An antibody approaching the cyanovirin-N domain-containing protein of Rhizoctonia solani faces a problem of mixed chemistry. Acids, arginines and histidines crowd together on this site, so a charge that suits one neighbour may repel the next.

The target sequence: MSFANTAQPGSIRLESNHILHANLKDHEGKFIGSSMDLDRHIGNVNGNLAFDSGDFSRTATNVRLDLSGFPNRVLLVASLRKENGSTGVSSLDLNQRITNRDGHLEY

The starting antibody Fv: VH: QVQLVQSGAEVKKPGSSVKVSCKTSGGSFSKSVINWVRQAPGQGPEWMGRVLPLSGNTNYAQKFQGRITITADKSTSTAYMELSSLTSEDTAIYYCARDLIPGSLEGLGYWGQGTLVTVSS VL: QSVLTQPPSASGTPGQRVTISCSGSSSNIGSLHVNWYQHLPGTAPKLLMSSNNRRPSGVPARFSGSKSGTSASLAISGLRSEDEADYYCASYDPSLRTDVFGGGTKLTVL

Predicted structure:
């Protein structure tokens, strides 16, 4: 189950370009604040955001969340430096890999 | 049952290097986040850096940049921390520790037993 | 010098309630979680409190945590002699891209 489906509306935000915050429902239905460092899970592979990598924010600008698809999608969007030195815009749906475990963001 | 077992105590001379190992068992090493924290006598813990074994990506505290190297060997489920150009101020107990939940900011849930490194002439 | 500030010592008698404070900044405690560690001499540190006020499995209910502004507090009710230990607060600081710790509080049970 993707984390956004049990997130308090309006609670999903990004801090310092790489810290994901959300208030998530625990097993008792109470919303608990949780945070995750996306630089521990997401990287830049030649201008593309990629799961199972790291430190995407070190080569990123214009980092934001696109919440227009909430609660079904939560897109991380960034301009990323490619290996050739140019930049490109990439997005990644965080709902694909991040879940809610008893009020905790879990990758 | 996650366990982290570290290499034994070391006595080093100033200017030398030390490499501490941290062998893990239980849980998924490749999906973990392995941290190194040290504690010198009379001081609080000090975070040194981390490695993401799956990707090999590292992040080091500014203080240690240039003399620390943290690596991971997925085939042996072992992380290593090497600290070079040692001085007496590097005398400390060195711990490896794993995030309770990988990448979350919810704390270091599993710790090795610690490795005493003594730097003296 | 520790990024987070704790009193260097605290004390109490069995059964008493003791509170240990932790002070940080807007870039760490003010924005993010506080975690607490218990460190008994001769052992590895133990995660005692996660995410401000969550007790990991095996931590007695007499331990509780709270956070307000840029400060946090660990409370121990029904103090026991086995609670005598060093206690450290910790957080993450995105401006430093590091985990940050307090200097520790040595708790003595009289």

Numbering runs sequentially along each chain. All structures and outcomes here are computed, so every verdict on binding is a prediction from a modelled interface.

Is heavy-chain Arg50Glu/Asn57Lys/Ser104Tyr predicted to be a favourable change? Arg50 sits near the like-charged target Arg40, Asn57 rests against target Gly54, and Ser104 grazes target Ser35, Met36 and Leu105. No, it is strongly unfavourable. No reliable pose emerges; perhaps tyrosine is too large for the serine's place.

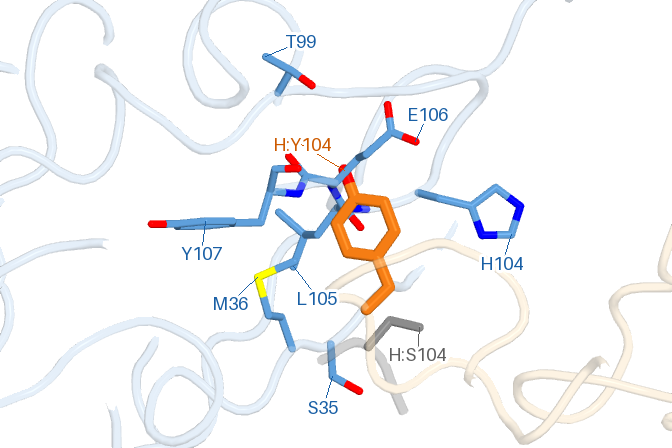
Heavy-chain Ser104Tyr overlaid on the earlier pose near target Ser35, Met36 and Leu105, with the old side chain gray, the new orange and the target blue. Here and below, any dashes link polar atoms that lie close in one sampled model; only those that persist from model to model count as bonds in the text.

In CDR-H3, Leu100 has no steady contact, while Ile101 leans on target His104 and Glu106. Does heavy-chain Leu100Pro/Ile101Asn leave predicted binding intact? Yes, and it improves it, so both mutations stay. Asn101 hydrogen-bonds to the backbone of target Leu105, which may suit this polar edge better than hydrocarbon does. Pro100 makes no steady contact but could stiffen the loop.

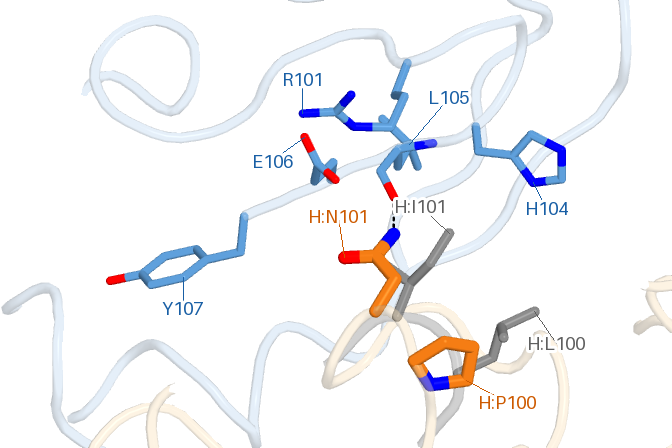
Heavy-chain Leu100Pro/Ile101Asn near target His104, Leu105 and Glu106.

Does heavy-chain Asn59Arg/Gly103Pro/Glu106Ser do anything to predicted binding? The original residues hydrogen-bond to target Arg58, Asp37 (backbone to backbone) and His104, respectively. Yes, it weakens it greatly. The pose becomes uncertain, plausibly because proline lacks a backbone NH and the new arginine faces another arginine.

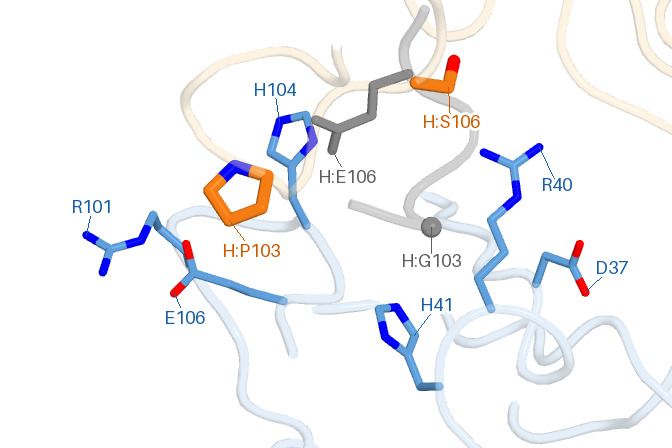
Heavy-chain Gly103Pro/Glu106Ser overlaid on the earlier pose near target Asp37 and His104.

Is heavy-chain Leu52Asp/Asn101Trp with light-chain Ser31Arg a predicted improvement or a regression? Leu52 lies against target Arg40, Asn101 holds the target backbone, and Ser31 hydrogen-bonds to target Glu15. A large regression. Arg31 gains a salt bridge to Glu15, but Asp52 hardly reaches Arg40, and Trp101 merely rests on target Arg101 and His104. Backbone hydrogen bonds from heavy-chain positions 101 to 103 are lost, suggesting a disturbed loop.

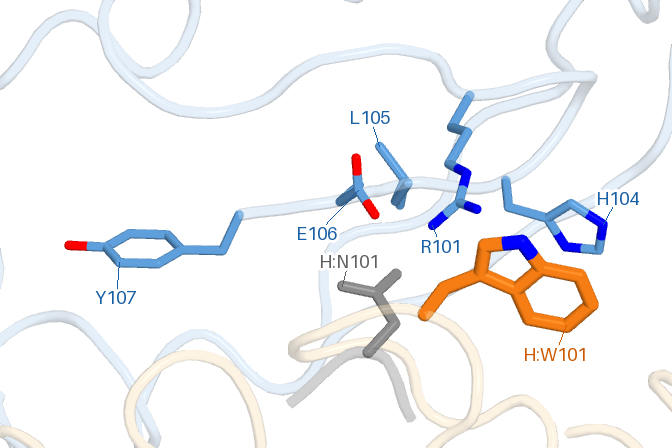
Heavy-chain Asn101Trp near target Arg101 and His104.

Should we prioritize heavy-chain Val33Glu with light-chain Ser31Tyr/Asp99Phe? Val33 presses on target Arg40, Asp99 just brushes it, and Ser31 bonds to target Glu15. Yes, predicted binding rises, and this becomes the best design so far. Glu33 forms a salt bridge with Arg40, Tyr31 both bonds to and lies against Glu15, and Phe99 has no steady partner. Charge pairing is a plausible, though unisolated, cause.

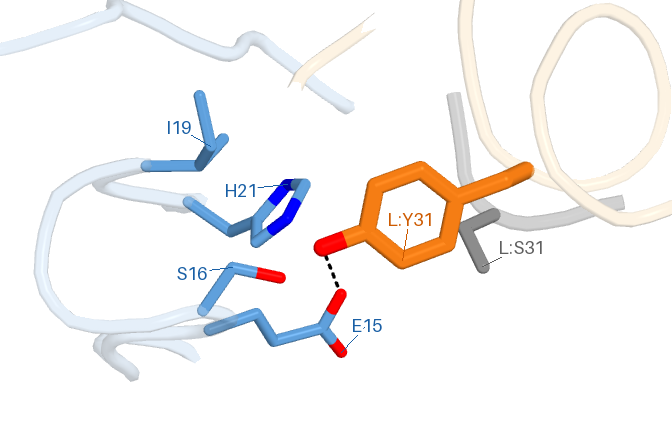
Light-chain Ser31Tyr near target Glu15 and Ser16.

Heavy-chain Ser32, like light-chain Phe99, has no lasting contact, while light-chain Tyr31 engages target Glu15. Is heavy-chain Ser32Asp with light-chain Tyr31Ser/Phe99Asp predicted to be favourable? Yes, and this mutant becomes the best design so far. Ser31 keeps the hydrogen bond, and Asp99 again brushes target Arg40, so neither aromatic was needed. Asp32 makes no steady contact; added negative charge might help, but the contacts leave the gain unexplained.

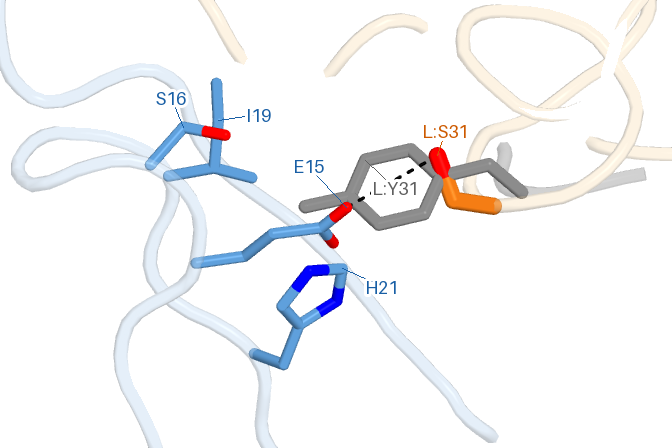
Light-chain Tyr31Ser near target Glu15 and Ser16.

Does light-chain Ser31Tyr/Pro94Phe/Arg97Leu leave predicted binding intact? Ser31 bonds to target Glu15, and Pro94 contacts target His18 and Ile19. Arg97 forms a salt bridge with target Asp39 and hydrogen-bonds to His18 and Ser57. No, it badly impairs binding, leaving no dependable pose. Tyr31 was tolerated earlier, so suspicion falls on the CDR-L3 pair, especially a leucine that cannot replace arginine's polar bonds.

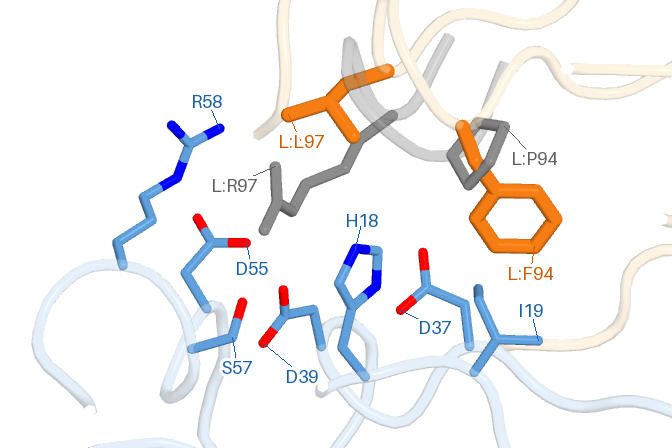
Light-chain Pro94Phe/Arg97Leu overlaid on the earlier pose near target His18, Ile19 and Asp39.

Does heavy-chain Pro102Gln with light-chain Arg54Ser/Arg97Leu alter predicted binding at all? Pro102 holds target His41, Arg54 grips target Asp102 and His104, and Arg97 pairs with target Asp39. Yes, it weakens it sharply. No convincing complex forms, probably in part because two salt bridges are removed together.

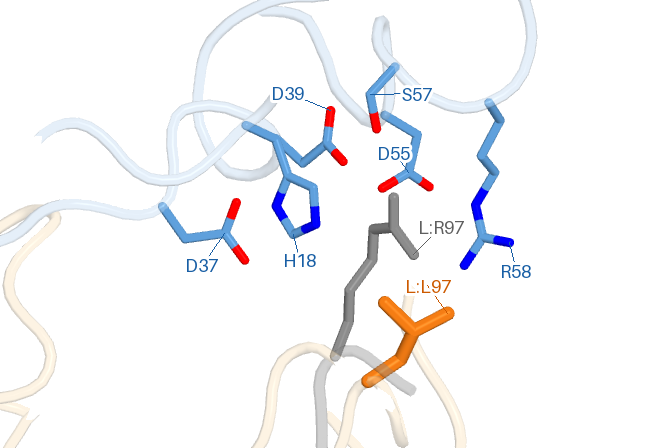
Light-chain Arg97Leu overlaid on the earlier pose near target His18, Asp39 and Ser57.

Heavy-chain Asn57 and Asn59 only skim the target around Asp55, whereas light-chain Tyr92 hydrogen-bonds to target Asp37 and Arg40. Is heavy-chain Asn57Arg/Asn59Leu with light-chain Tyr92Phe a predicted step forward or back? A long step back. Arg57 gains a salt bridge to Asp55 and Leu59 grazes target Arg58, but Phe92 loses both hydrogen bonds and settles on target Ile19. The missing hydroxyl may outweigh the new charge pair.

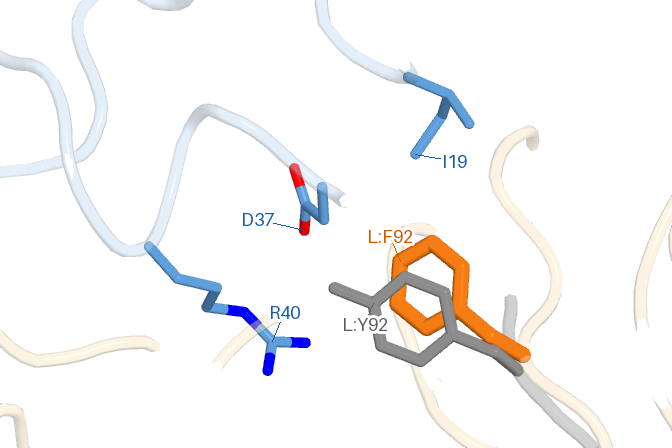
Light-chain Tyr92Phe near target Ile19, Asp37 and Arg40.

Is heavy-chain Asn101Glu with light-chain Ser51Gly/Asp99Tyr worth prioritizing? Asn101 now bonds to the backbone of target Leu105 and Tyr107, while Ser51 and Asp99 graze target His104 and Arg40, respectively. No, predicted binding falls steeply. Gly51 loses touch and Tyr99 adds little. Glu101 gives up the backbone bonds to pair with target Arg101, which heavy-chain Glu106 releases, so the salt bridge seems simply to change hands.

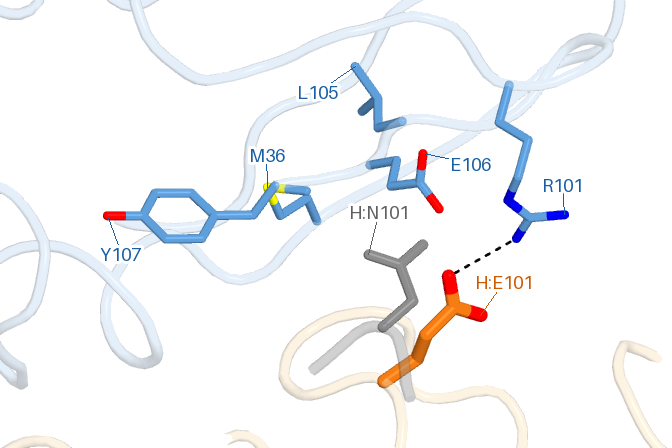
Heavy-chain Asn101Glu near target Arg101, Leu105 and Tyr107.

Would heavy-chain Leu52Trp with light-chain His33Lys/Arg54Gln be favourable in the model? Leu52 lightly meets target Arg40 and His41, His33 skims target Gly33 to Ser35, and Arg54 holds target Asp102 and His104. No, it is highly unfavourable. With no trustworthy pose, tryptophan's bulk and the lost arginine charge are only suspects.

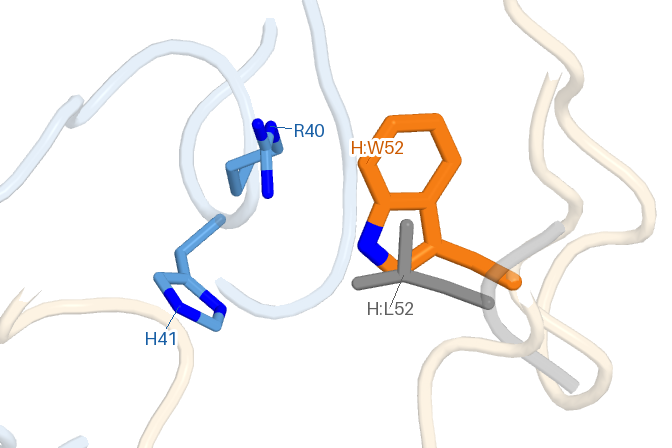
Heavy-chain Leu52Trp overlaid on the earlier pose near target Arg40 and His41.

Asn57 makes only glancing contact, and Asn101 ties down the target backbone. Does predicted binding survive heavy-chain Asn57Phe/Asn101Gln? No, it suffers heavily. Phe57 spreads over target Ser53 to Asp55, a polar surface for a greasy ring. Gln101 hydrogen-bonds to target Glu106 instead of the Leu105 and Tyr107 backbone, suggesting that one extra methylene misplaces the amide.

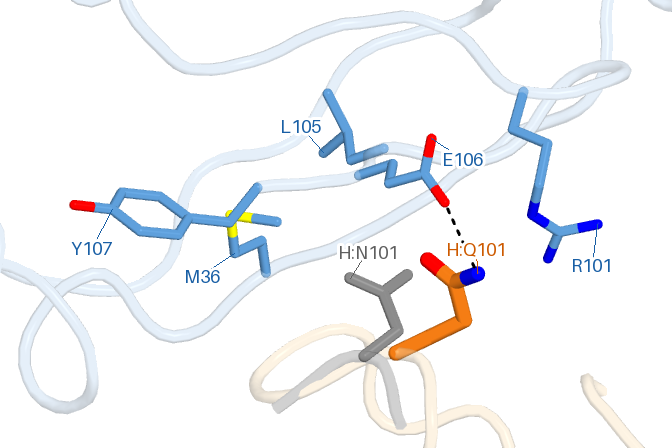
Heavy-chain Asn101Gln near target Leu105, Glu106 and Tyr107.

Does heavy-chain Glu33Trp/Leu52Pro with light-chain Arg54Gly affect predicted binding? Glu33 pairs with target Arg40, Leu52 brushes it, and Arg54 pairs with target Asp102. Yes, it weakens it severely. The model finds no secure placement, consistent with losing two salt bridges, though proline might also distort CDR-H2.

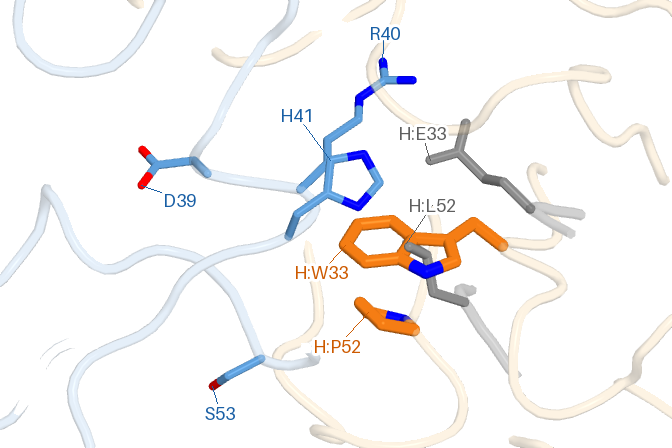
Heavy-chain Glu33Trp/Leu52Pro near target Arg40 and His41.

Is heavy-chain Gly103Asp/Glu106Phe with light-chain Asp99Gln a predicted improvement or a regression? Gly103 bonds to target Asp37's backbone, Glu106 holds target Arg101 and His104, and Asp99 grazes target Arg40. A major regression. The pose shifts, Asp103 meets target Met36 and His41 instead, and Phe106 and Gln99 find no steady partners. Close backbone pairing may leave little room for a side chain at 103.

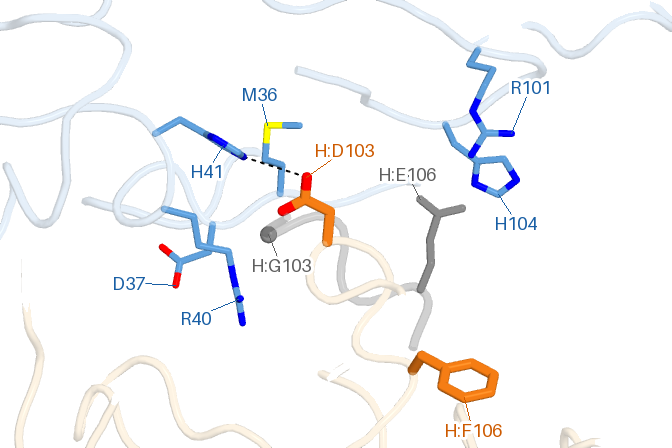
Heavy-chain Gly103Asp/Glu106Phe near target Asp37, His41, Arg101 and His104.

Should heavy-chain Arg50Gln/Ser55Glu with light-chain Tyr92Trp get priority? Arg50 lies against target Arg40, Ser55 skims target Asp52 and Ser53, and Tyr92 bridges target Asp37 and Arg40. No, predicted binding drops dramatically. The pose is unresolved, but Glu55 could repel Asp52, and tryptophan lacks tyrosine's hydroxyl.

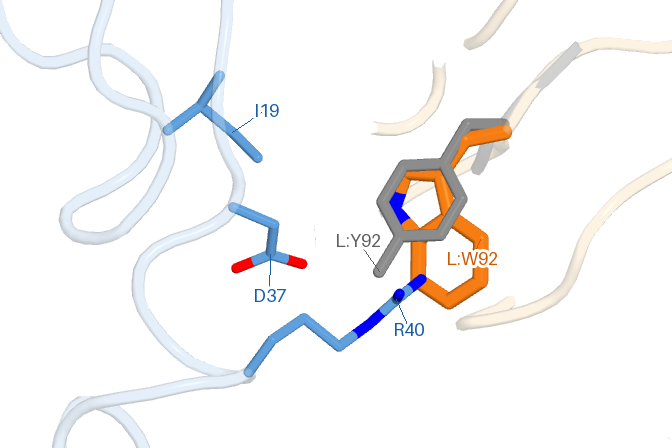
Light-chain Tyr92Trp overlaid on the earlier pose near target Asp37 and Arg40.

Is heavy-chain Arg50Tyr/Glu106Gln with light-chain Ser31Arg expected to be favourable? Arg50 abuts target Arg40, Glu106 holds target Arg101 and His104, and Ser31 bonds to target Glu15. No, it is unfavourable. Tyr50 hydrogen-bonds to Arg40 and Arg31 pairs with Glu15, but Gln106 only rests on His104. Its lost salt bridge and hydrogen bond may cost more than the others gain.

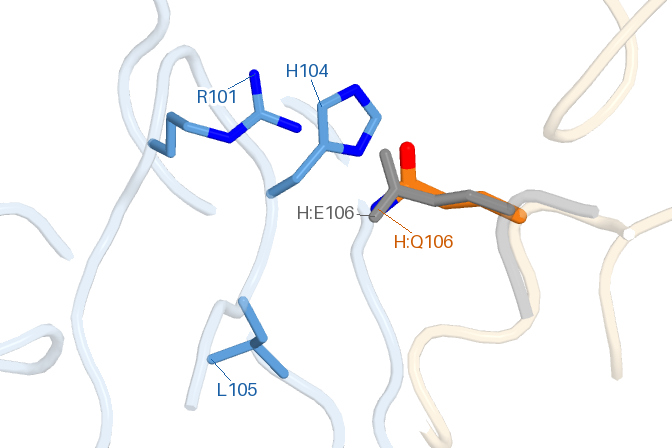
Heavy-chain Glu106Gln near target Arg101 and His104.

The best design overall carries heavy-chain Ser32Asp/Val33Glu/Leu100Pro/Ile101Asn and the original light chain. It is predicted to bind far better than the start, with a confidently modelled interface.

Its sequence: VH: QVQLVQSGAEVKKPGSSVKVSCKTSGGSFSKDEINWVRQAPGQGPEWMGRVLPLSGNTNYAQKFQGRITITADKSTSTAYMELSSLTSEDTAIYYCARDPNPGSLEGLGYWGQGTLVTVSS VL: QSVLTQPPSASGTPGQRVTISCSGSSSNIGSLHVNWYQHLPGTAPKLLMSSNNRRPSGVPARFSGSKSGTSASLAISGLRSEDEADYYCASYDPSLRTDVFGGGTKLTVL

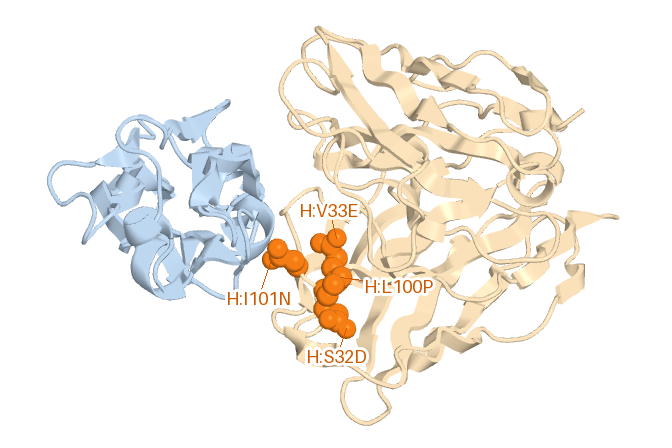
The final complex, with the target pale blue, the antibody pale orange and the mutated side chains as orange spheres.

Although no mutation was tested alone, the predictions favor well-placed polar partners. On the heavy chain, that means acids at 33 and 106 for target Arg40 and Arg101, a short amide at 101 for the target backbone, and Pro102 and Gly103 against target His41 and Asp37. On the light chain, they favor arginines at 54 and 97 for target Asp102 and Asp39, and Tyr92's hydroxyl between target Asp37 and Arg40, with serine sufficient at 31. They argue against crowding CDR-H3 with aromatics, lengthening Asn101, or trading established hydrogen bonds for a new salt bridge elsewhere.